Redesigning a minibinder against the C-terminal domain of a McjB-type protein

The target is the microcin J25-processing protein McjB C-terminal domain-containing protein from Cyanophyceae.

Target sequence: MMQVIDKDSLPKVLMSNKVTKYSLNQDVYLFFQDEVAQLLDFRHGQFYGLDSIGTLMVSSVLEQGEAETVKSIAQSFGVTEKQISVDLVQLLQNLEQKKLIIAHNKENNFFFQLINNQKTKAVKIGESTFIWVCKKISVTTHQSLNKSQTPSRQTIELLLTLSWISFRLLGWSRTISLWQNWHQHSEENETSDHQEVIKEVDQVVREAAAWKLFLPMVCKERALVGYHILRTFYGLPANLIVGIDHYPFQIHAWVECNDMIVTDDPEHCEPFIPVIRHS

Starting binder sequence: MKLKPKKSKKERRKFYRKYRKEFDKFIKENPPPDGILEYTPDVLYEYMKEYGMSKKILKEFEKHYVEVE

Predicted structure:
């Protein structure tokens, strides 16, 4: 009879549980400074530092999974796979507990996806209804506009309100994707002064966002709407920039178009490190 | 030890930006020793005390937070 209290056996049994792939959770990002990484949690406005071995482990796990990470690191540093495996399991458990990383187990992949992707029926209906409303409003506003003119103040305020709701309902990544897929680009007007259009959009969006009676509009709503207008109504090559500042952790968004900062002042954007660029 | 903000968010941000180079240097020179660390104000404060951030900065930090029992 085998009493399996052997401490060497117990870690191997735990490691024999299959975990094939890992990914970062929605709106969690890996950001490198020099040779070490940070995990940026946009959902909760938090960031985590990693040491150099933790950086390597996380980077490798995301690229090639747990088993290959253990082999690769053990070979590279000339240490046992057992030691690396213990350290990696502890790190991954910590990251999963903080909901920073998602394990994709092959046997449970469809089951976990069904559970994790099956938000409550009410939440799913609410999201679908909101997306449908946004699409209807986009079509209606596009049809009613002169293509060579800035949208009305009321249209911009509606777009800002929709962006505020969208960020809270869908988060950063899904919101930006939804709005990118929303309109086709307009053909550029050859007679328009691009610089003048960009300045007008900057002014009108910022003035509309000062509407404080109902919702606290911040940088991300201004940036998303400015980006949307420049791309969709004017066909200009606007980029949506997302940057961070560490202390206190702050996420900031603005638009760059033809080397101009839009929806904010350049001096306000300067302290932020750009981490994401949406073209 | 838990810390609560004593100063407004705007005032705390102004403080951090005043010493941005010192904070960035400190974090670069003192990576987490045990894998992963969440940088909350209380964690950052204890870390800075342990690893010798300047007393000037520590005293100014303390003006922006109050200890909660």
């Amino acid at each position: 009879m085998m009493q399996v209290i052997d401490k060497d056996s117990l870690p191997k049994v735990l490691m024999s549980n299959k975990v094939t792939k890992y990914s970062l959770n929605q709106d969690v990002y890996l950001f490198f400074q020099d040779e070490v990484a940070q995990l940026l949690d946009f959902r909760h406005g938090q960031f985590y530092g990693l040491d150099s071995i933790g950086t390597l482990m996380v980077s490798s796990v995301l690229e090639q999974g747990e088993a290959e990470t253990v082999k690769s690191i053990a070979q590279s540093f000339g240490v046992t796979e057992k030691q690396i495996s213990v350290d990696l399991v502890q790190l991954l458990q910590n990251l999963e507990q903080k909901k920073l990383i998602i394990a994709h187990n092959k046997e449970n992949n469809f089951f976990f996806q069904l559970i994790n992707n099956q938000k409550t029926k009410a939440v799913k209906i609410g999201e679908s209804t909101f997306i449908w409303v946004c699409k209807k409003i986009s079509v209606t506003t596009h049809q009613s506009l002169n293509k060579s003119q800035t949208p009305s103040r009321q249209t911009i305020e509606l777009l800002l309100t929709l962006s505020w709701i969208s960020f809270r309902l869908l988060g950063w990544s899904r919101t930006i994707s939804l709005w990118q897929n929303w309109h086709q680009h307009s053909e550029e007007n050859e007679t328009s002064d691009h610089q003048e259009v960009i300045k007008e959009v900057d002014q009108v969006v910022r003035e509309a966002a000062a509407w404080k009676l109902f919702l606290p509009m911040v940088c991300k709503e201004r940036a998303l709407v400015g980006y949307h207008i420049l791309r969709t109504f004017y066909g200009l090559p606007a980029n949506l920039i997302v940057g961070i500042d560490h202390y206190p952790f702050q996420i900031h968004a603005w638009v760059e178009c033809n080397d101009m900062i839009v929806t904010d002042d350049p001096e306000h954007c300067e302290p932020f490190i750009p981490v994401i660029r949406h073209s | 030890m838990k810390l609560k903000p004593k100063k407004s968010k705007k005032e705390r941000r102004k403080f951090y930006r005043k010493y941005r180079k010192e904070f960035d240097k400190f974090i670069k020179e003192n990576p987490p020793p045990d894998g992963i660390l969440e940088y909350t104000p209380d964690v950052l404060y204890e870390y800075m005390k342990e690893y010798g951030m300047s007393k000037k900065i520590l005293k100014e930090f303390e003006k922006h937070y109050v200890e909660v029992e």

All structures here are computed models, and the rankings come from predicted interface scores; no binding has been measured.

1. The first design combined three replacements in the binder: Ile36Asn, Tyr39Asp and Lys56Glu. It ranked far lower than the starting binder, which remained the parent. In the parent, strand residue Ile36 lay against target Tyr48, Leu50 and Leu91. Tyr39, in the following loop, paired backbone to backbone with target Phe47 and touched Phe47 and Gly49. Lys56, in helix 3, had no steady contact. The new model had no reliable placement on the target. Putting polar and charged groups where nonpolar and aromatic ones had been probably hurt, but the three effects cannot be separated.

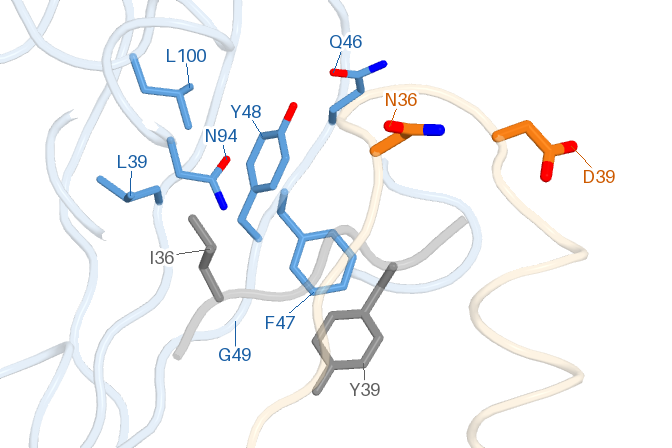
Close-up of Ile36Asn and Tyr39Asp, with the old side chains gray, the new ones orange and target residues, including Phe47, Tyr48 and Gly49, blue. Here and below, any dashes link polar atoms that lie close in one sampled model; some don't hold up in repeat predictions, and the text doesn't count them.

2. Next came a single replacement in helix 1, Tyr16Phe. The design ranked higher and became the parent. Both side chains rested on target Tyr247 and Pro248. Phenylalanine keeps the aromatic ring without the hydroxyl, which had no listed polar partner, so its removal probably cost little. Around it, Tyr39 gained contact with target His246 and Tyr247, while Arg17 lost its salt bridge to target Asp245.

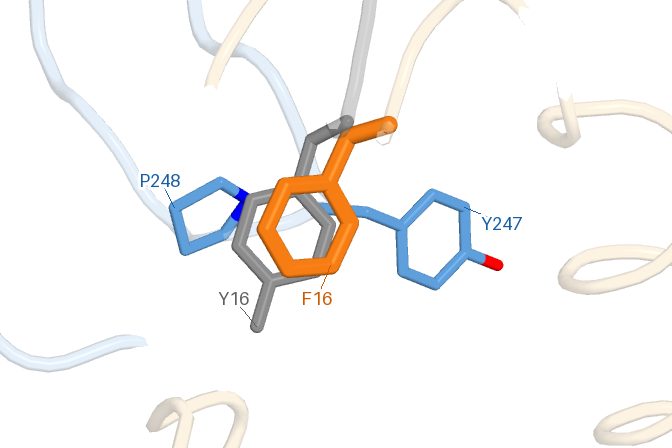
Close-up of Tyr16Phe beside target Tyr247 and Pro248.

3. Asp24Glu in helix 1 and Leu37Ala in strand 2 were tried together. This design ranked lower, and the parent was kept. Asp24 had hydrogen-bonded to target Tyr247; Glu24 made only a marginal contact with target Gln33. Position 37 kept its backbone pairing with target Gly49, which does not depend on the side chain. The binder also shifted, and Phe16 and Phe23 each lost a contact. Losing the Asp24 hydrogen bond may have contributed, though the pair was not separated.

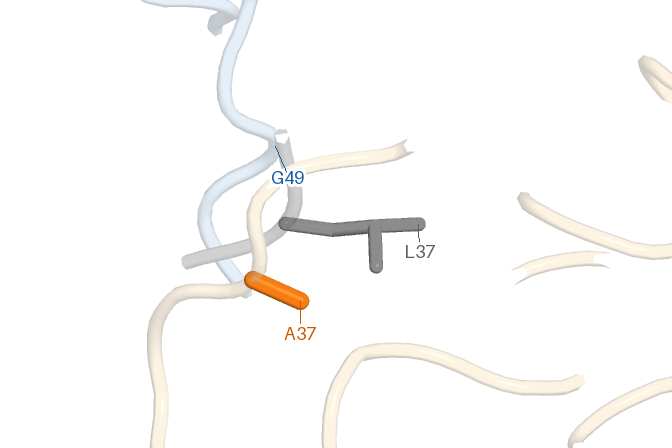
Close-up of Leu37Ala beside target Gly49.

4. Three replacements followed: Ile36Tyr, Tyr39Val and Pro41Phe. The design ranked far lower, leaving the parent in place. Ile36 had been touching target Tyr48, Leu50 and Lys98, and Tyr39 had been lying against Phe47, Tyr48, His246 and Tyr247; Pro41, at the start of helix 2, had no steady contact. No dependable pose emerged for the new binder. A larger side chain at 36 and a smaller one at 39 may both have fitted poorly, but blame cannot be assigned.

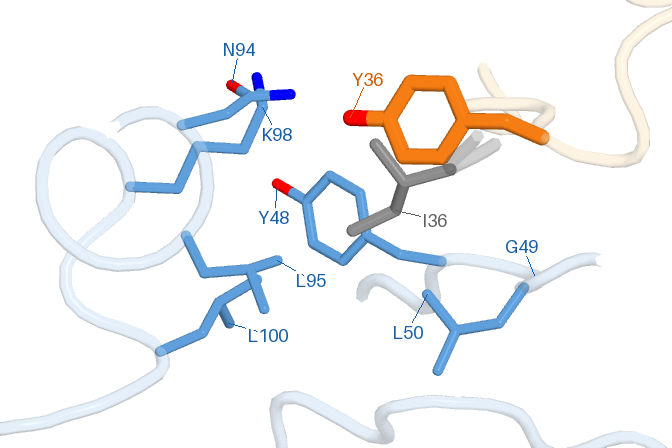
Close-up of Ile36Tyr, with target residues including Tyr48, Leu50 and Lys98.

5. Arg17Val in helix 1 was paired with Tyr39Gln in the loop. Again the design ranked far lower, and the parent stood. Val17 lost the contact Arg17 had made with target Pro271. Gln39 was far from idle: it kept the backbone pairing with Phe47 and hydrogen-bonded to target Gln38 and to the backbone of Gly49. It did, however, leave target His246 and Tyr247. Those new polar contacts evidently did not make up for what the two replacements removed together.

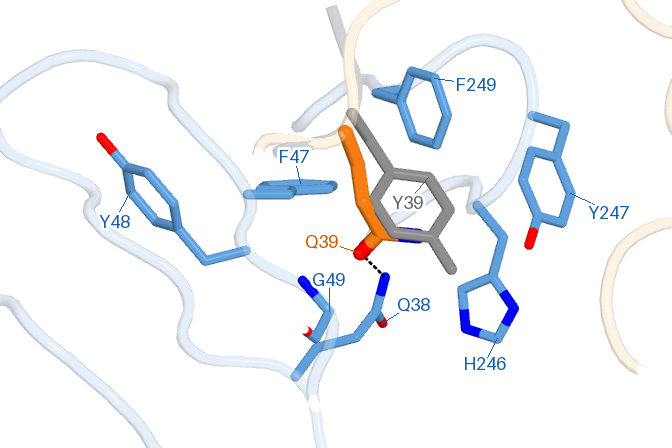
Close-up of Tyr39Gln, with target residues including Gln38, Phe47, Gly49 and Tyr247.

6. Asp34Phe changed the loop just before strand 2. The design ranked lower, so the parent did not change. Asp34 had made only marginal contact with target Leu91 and Asn94, and Phe34 found no steady contact at all. Some salt bridges appeared elsewhere, including Arg17 to target Asp245, but Tyr39 lost His246 and Tyr247. A large nonpolar ring with no partner is a likely liability here.

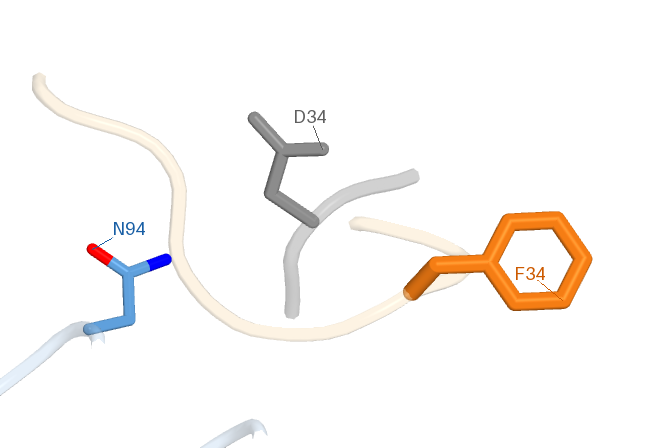
Close-up of Asp34Phe near target Asn94.

7. A lone Tyr39Phe replacement tested the loop tyrosine's hydroxyl. The design ranked lower, and the parent was retained. Phe39 still touched target Phe47, His246 and Tyr247, and its backbone paired with Phe249 as well as Phe47, but contact with Tyr48 was gone. The ring alone was therefore not a full substitute in the predictions, although the contacts do not show clearly why.

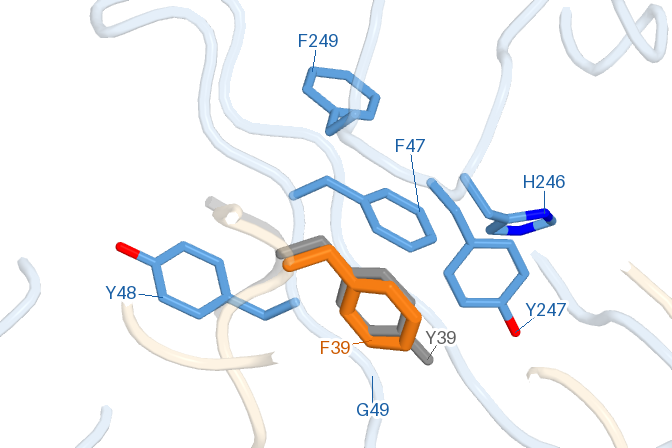
Close-up of Tyr39Phe, with target residues including Phe47, Tyr48, His246 and Tyr247.

8. Leu37Ala returned, this time with Glu46Lys in helix 2. The design ranked higher and became the new parent. Ala37 kept the backbone pairing with target Gly49, and neither residue at 46 had a steady contact. Elsewhere, Arg17 regained its salt bridge to target Asp245 and binder Lys28 formed one with target Asp34, while Tyr39 lost His246 and Tyr247. The added salt bridges may have helped, but the gain cannot be credited to either replacement alone.

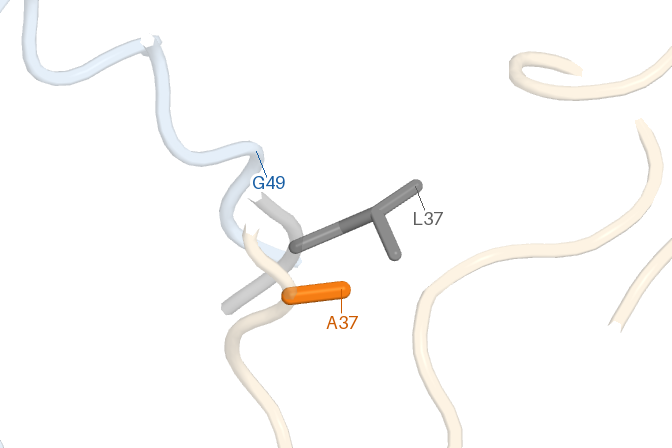
Close-up of Leu37Ala beside target Gly49, in the design that also carries Glu46Lys.

9. Pro32Ala, in the loop after helix 1, was tried alone. It ranked lower, and the parent held. Pro32 had rested on target Leu50 and Asp51; Ala32 reached neither. Tyr39 also lost its backbone pairing with target Phe47. Alanine's smaller side chain offers less surface, which probably explains the missing local contact.

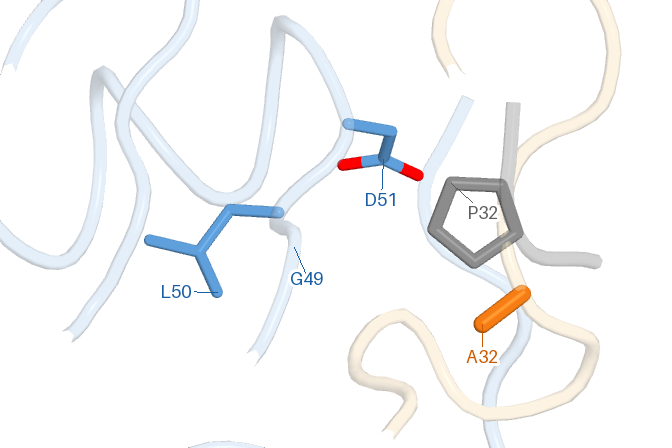
Close-up of Pro32Ala, with target Gly49, Leu50 and Asp51.

10. Thr40Ser was a small replacement in the loop before helix 2. Even so, the design ranked far lower, and the parent was unchanged. Thr40 had no steady contact, and Ser40 only grazed target Gln46 and Phe249. Ile36 gained contacts with target Asn94 and Leu95, while Asp24 lost its hydrogen bond to Tyr247 and Pro32 lost Leu50. These mixed changes do not readily explain so large a drop.

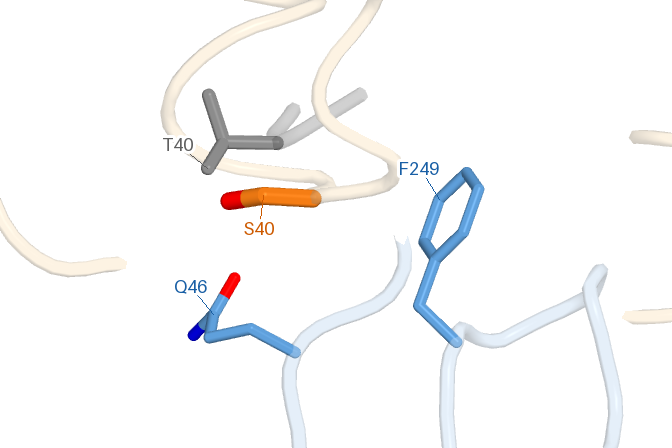
Close-up of Thr40Ser, with target Gln46 and Phe249.

11. In helix 1, Arg17Lys exchanged one positively charged side chain for another. The design ranked far lower and was not carried forward. Arg17 had formed a salt bridge with target Asp245 and lain against Pro271; Lys17 had only fleeting contact with Glu270 and Pro271. Positive charge alone was apparently not enough to preserve the salt bridge.

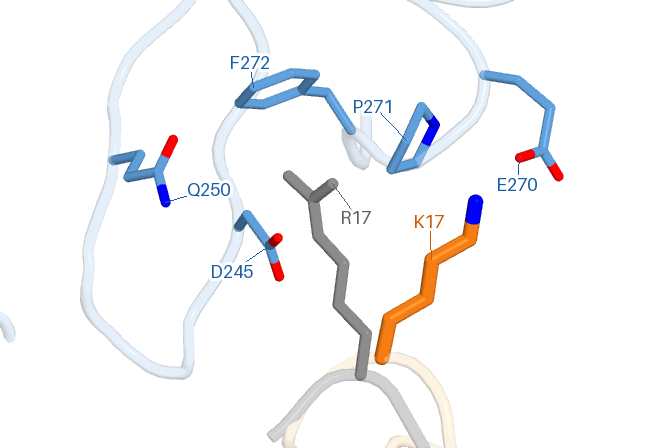
Close-up of Arg17Lys, with target residues including Asp245, Glu270 and Pro271.

12. Arg20Tyr and Phe23Leu, both in helix 1, were combined. The design ranked far lower, and the parent stayed. Arg20 had bridged to target Asp245, touched Tyr247 and hydrogen-bonded to the backbone of Pro271. Tyr20 kept none of these, making one hydrogen bond to His246, and Leu23 lost Phe23's contact with Tyr247. Arg17's salt bridge disappeared too. Removing a positive charge facing an aspartate is a plausible cause, though the two replacements were not tested apart.

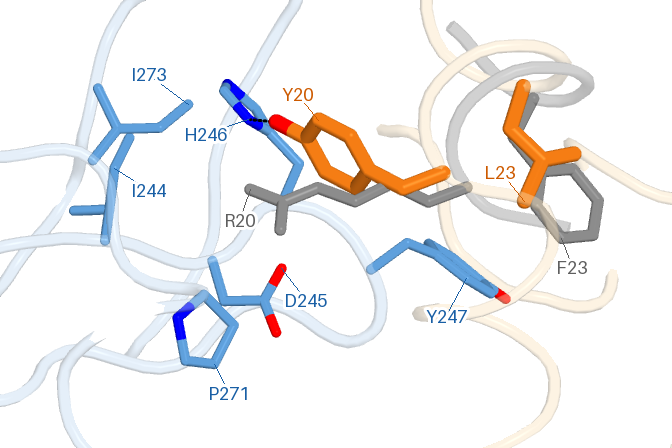
Close-up of Arg20Tyr and Phe23Leu, with target residues including Asp245, His246, Tyr247 and Pro271.

13. Leu44Val trimmed a side chain in helix 2. The design ranked lower, so the parent remained. Both residues touched target Tyr247, but Arg20 and Asp24 of the binder lost their contacts with that tyrosine. Valine is slightly smaller than leucine and may fill the space less well.

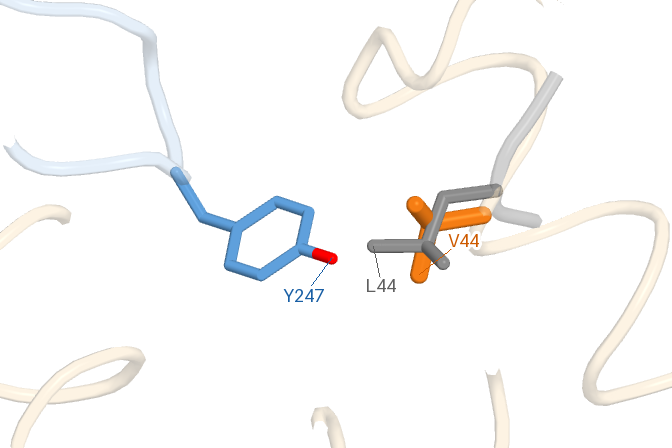
Close-up of Leu44Val beside target Tyr247.

14. Ala37Leu restored the original strand residue, alongside Met48Leu in helix 2. The design ranked level with its parent, which was kept. Leu37 preserved the backbone pairing with target Gly49, and position 48 had no steady contact before or after. Tyr39 regained His246 and Tyr247 but lost Gly49, and Pro32 lost Leu50. Gains and losses may simply have balanced.

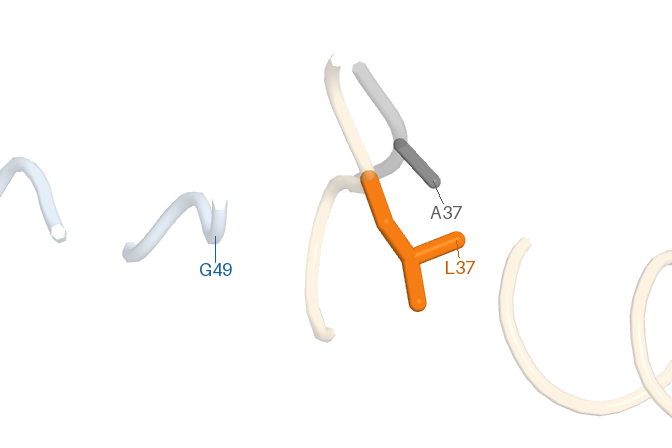
Close-up of Ala37Leu beside target Gly49.

15. Three replacements came together: Lys9Tyr and Phe23Leu in helix 1, and Ala37Leu in strand 2. The design ranked far higher and became the parent. Lys9 had no steady contact, whereas Tyr9 hydrogen-bonded to target Asp245 and lay against Asp245, Pro248, Gln250 and Phe272. Leu23 lost Phe23's contact with Tyr247, and Leu37 added contact with Gly49. The pose shifted: Arg12 gained hydrogen bonds to Gln250 and the backbone of Pro248, while Arg20 lost its salt bridge. Tyr9's new contacts are the most visible gain, but the improvement belongs to the set.

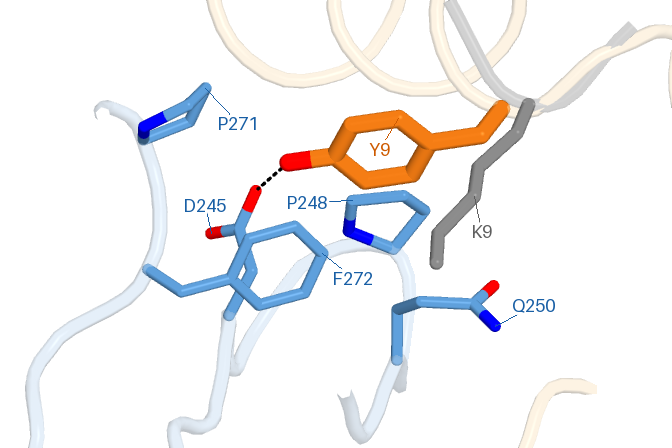
Close-up of Lys9Tyr, with target residues including Asp245, Pro248, Gln250 and Phe272.

16. Tyr9Phe and Arg13Lys were then introduced in helix 1. This design ranked far lower, and the parent was kept. Phe9 still touched target Pro248 and Gln250 but lost Asp245 and Phe272. Lys13 only brushed Pro248 and Pro271, which Arg13 had contacted more firmly, and Arg12 lost its hydrogen bonds. Phenylalanine cannot replace the tyrosine hydroxyl's polar role, a likely part of the loss, with Arg13Lys a possible contributor.

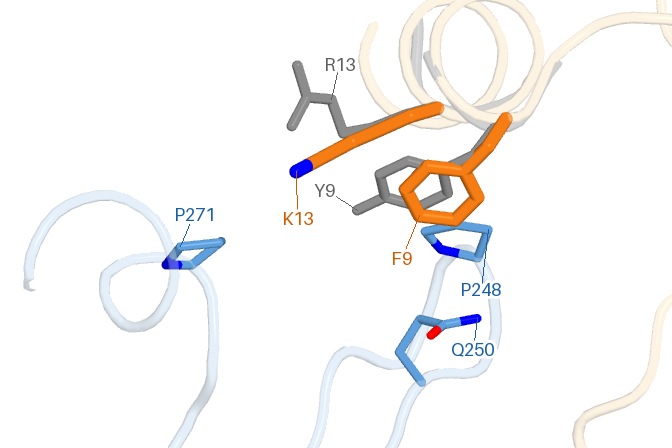
Close-up of Tyr9Phe and Arg13Lys, with target Pro248, Gln250 and Pro271.

17. Tyr39Asn was the next single replacement in the loop. The design ranked far lower, leaving the parent in place. Asn39 kept the backbone pairing with target Phe47 and touched Phe47 and Phe249, but lost Tyr48, His246 and Tyr247. Arg12 also lost its hydrogen bonds. A small polar side chain probably cannot replace the broad contact of an aromatic ring.

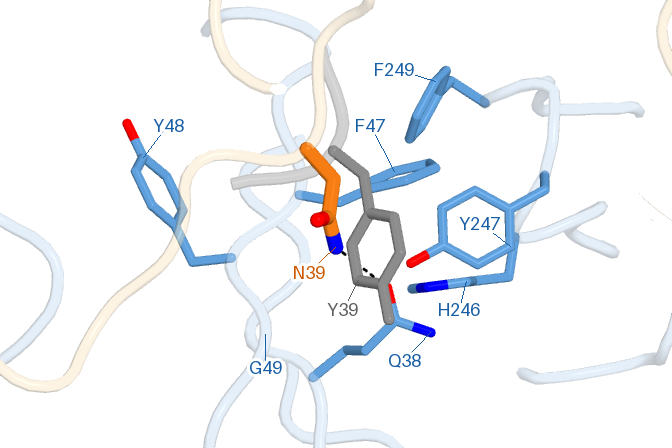
Close-up of Tyr39Asn, with target residues including Phe47, Tyr48, His246, Tyr247 and Phe249.

The overall best was the design carrying Tyr9, Phe16, Leu23, Leu37 and Lys46, which ranked far higher than the starting binder in the predictions.

Final binder sequence: MKLKPKKSYKERRKFFRKYRKELDKFIKENPPPDGILEYTPDVLYKYMKEYGMSKKILKEFEKHYVEVE

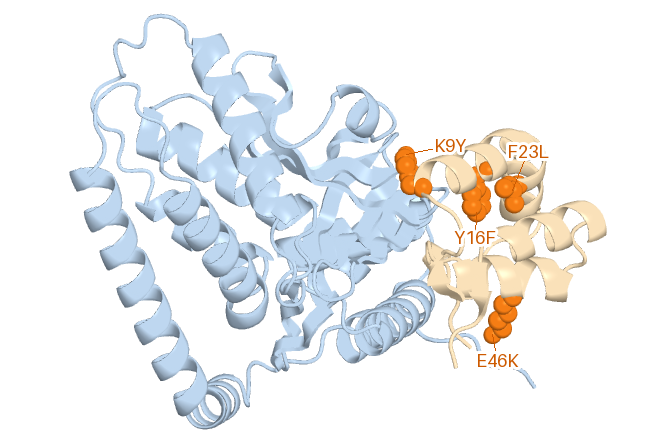
The whole final complex, with the target pale blue, the binder pale orange and side chains that differ from the start shown as orange spheres.

What this target wants from a binder

The predictions favor a helix 1 that combines aromatic and positively charged side chains. At 16, phenylalanine suits target Tyr247 and Pro248 better than tyrosine. At 9, tyrosine looks valuable for reaching Asp245, Pro248, Gln250 and Phe272, though its effect was never isolated. Arginine is favored at 17 to meet Asp245: lysine alone ranked far lower, and valine did so in a pair. Arg12 and Arg13 also contribute contacts around Pro248, but their individual value is less certain.

In the strand and loop, tyrosine at 39 is the clearest preference. Phenylalanine and asparagine each ranked lower alone, and aspartate, valine and glutamine did so in combinations. Keep a nonpolar, medium-sized residue such as isoleucine at 36, with the caution that asparagine and tyrosine were tested only alongside other replacements. Position 37 mainly supplies backbone pairing with Gly49, and both alanine and leucine appeared in high-ranking designs.

Leucine at 44, proline at 32 and threonine at 40 are also favored over the single alternatives tried, although the threonine result remains unexplained. Avoid a large nonpolar side chain at 34 that has no partner, and do not assume that similar charge or extra hydrogen bonds will make up for lost contacts.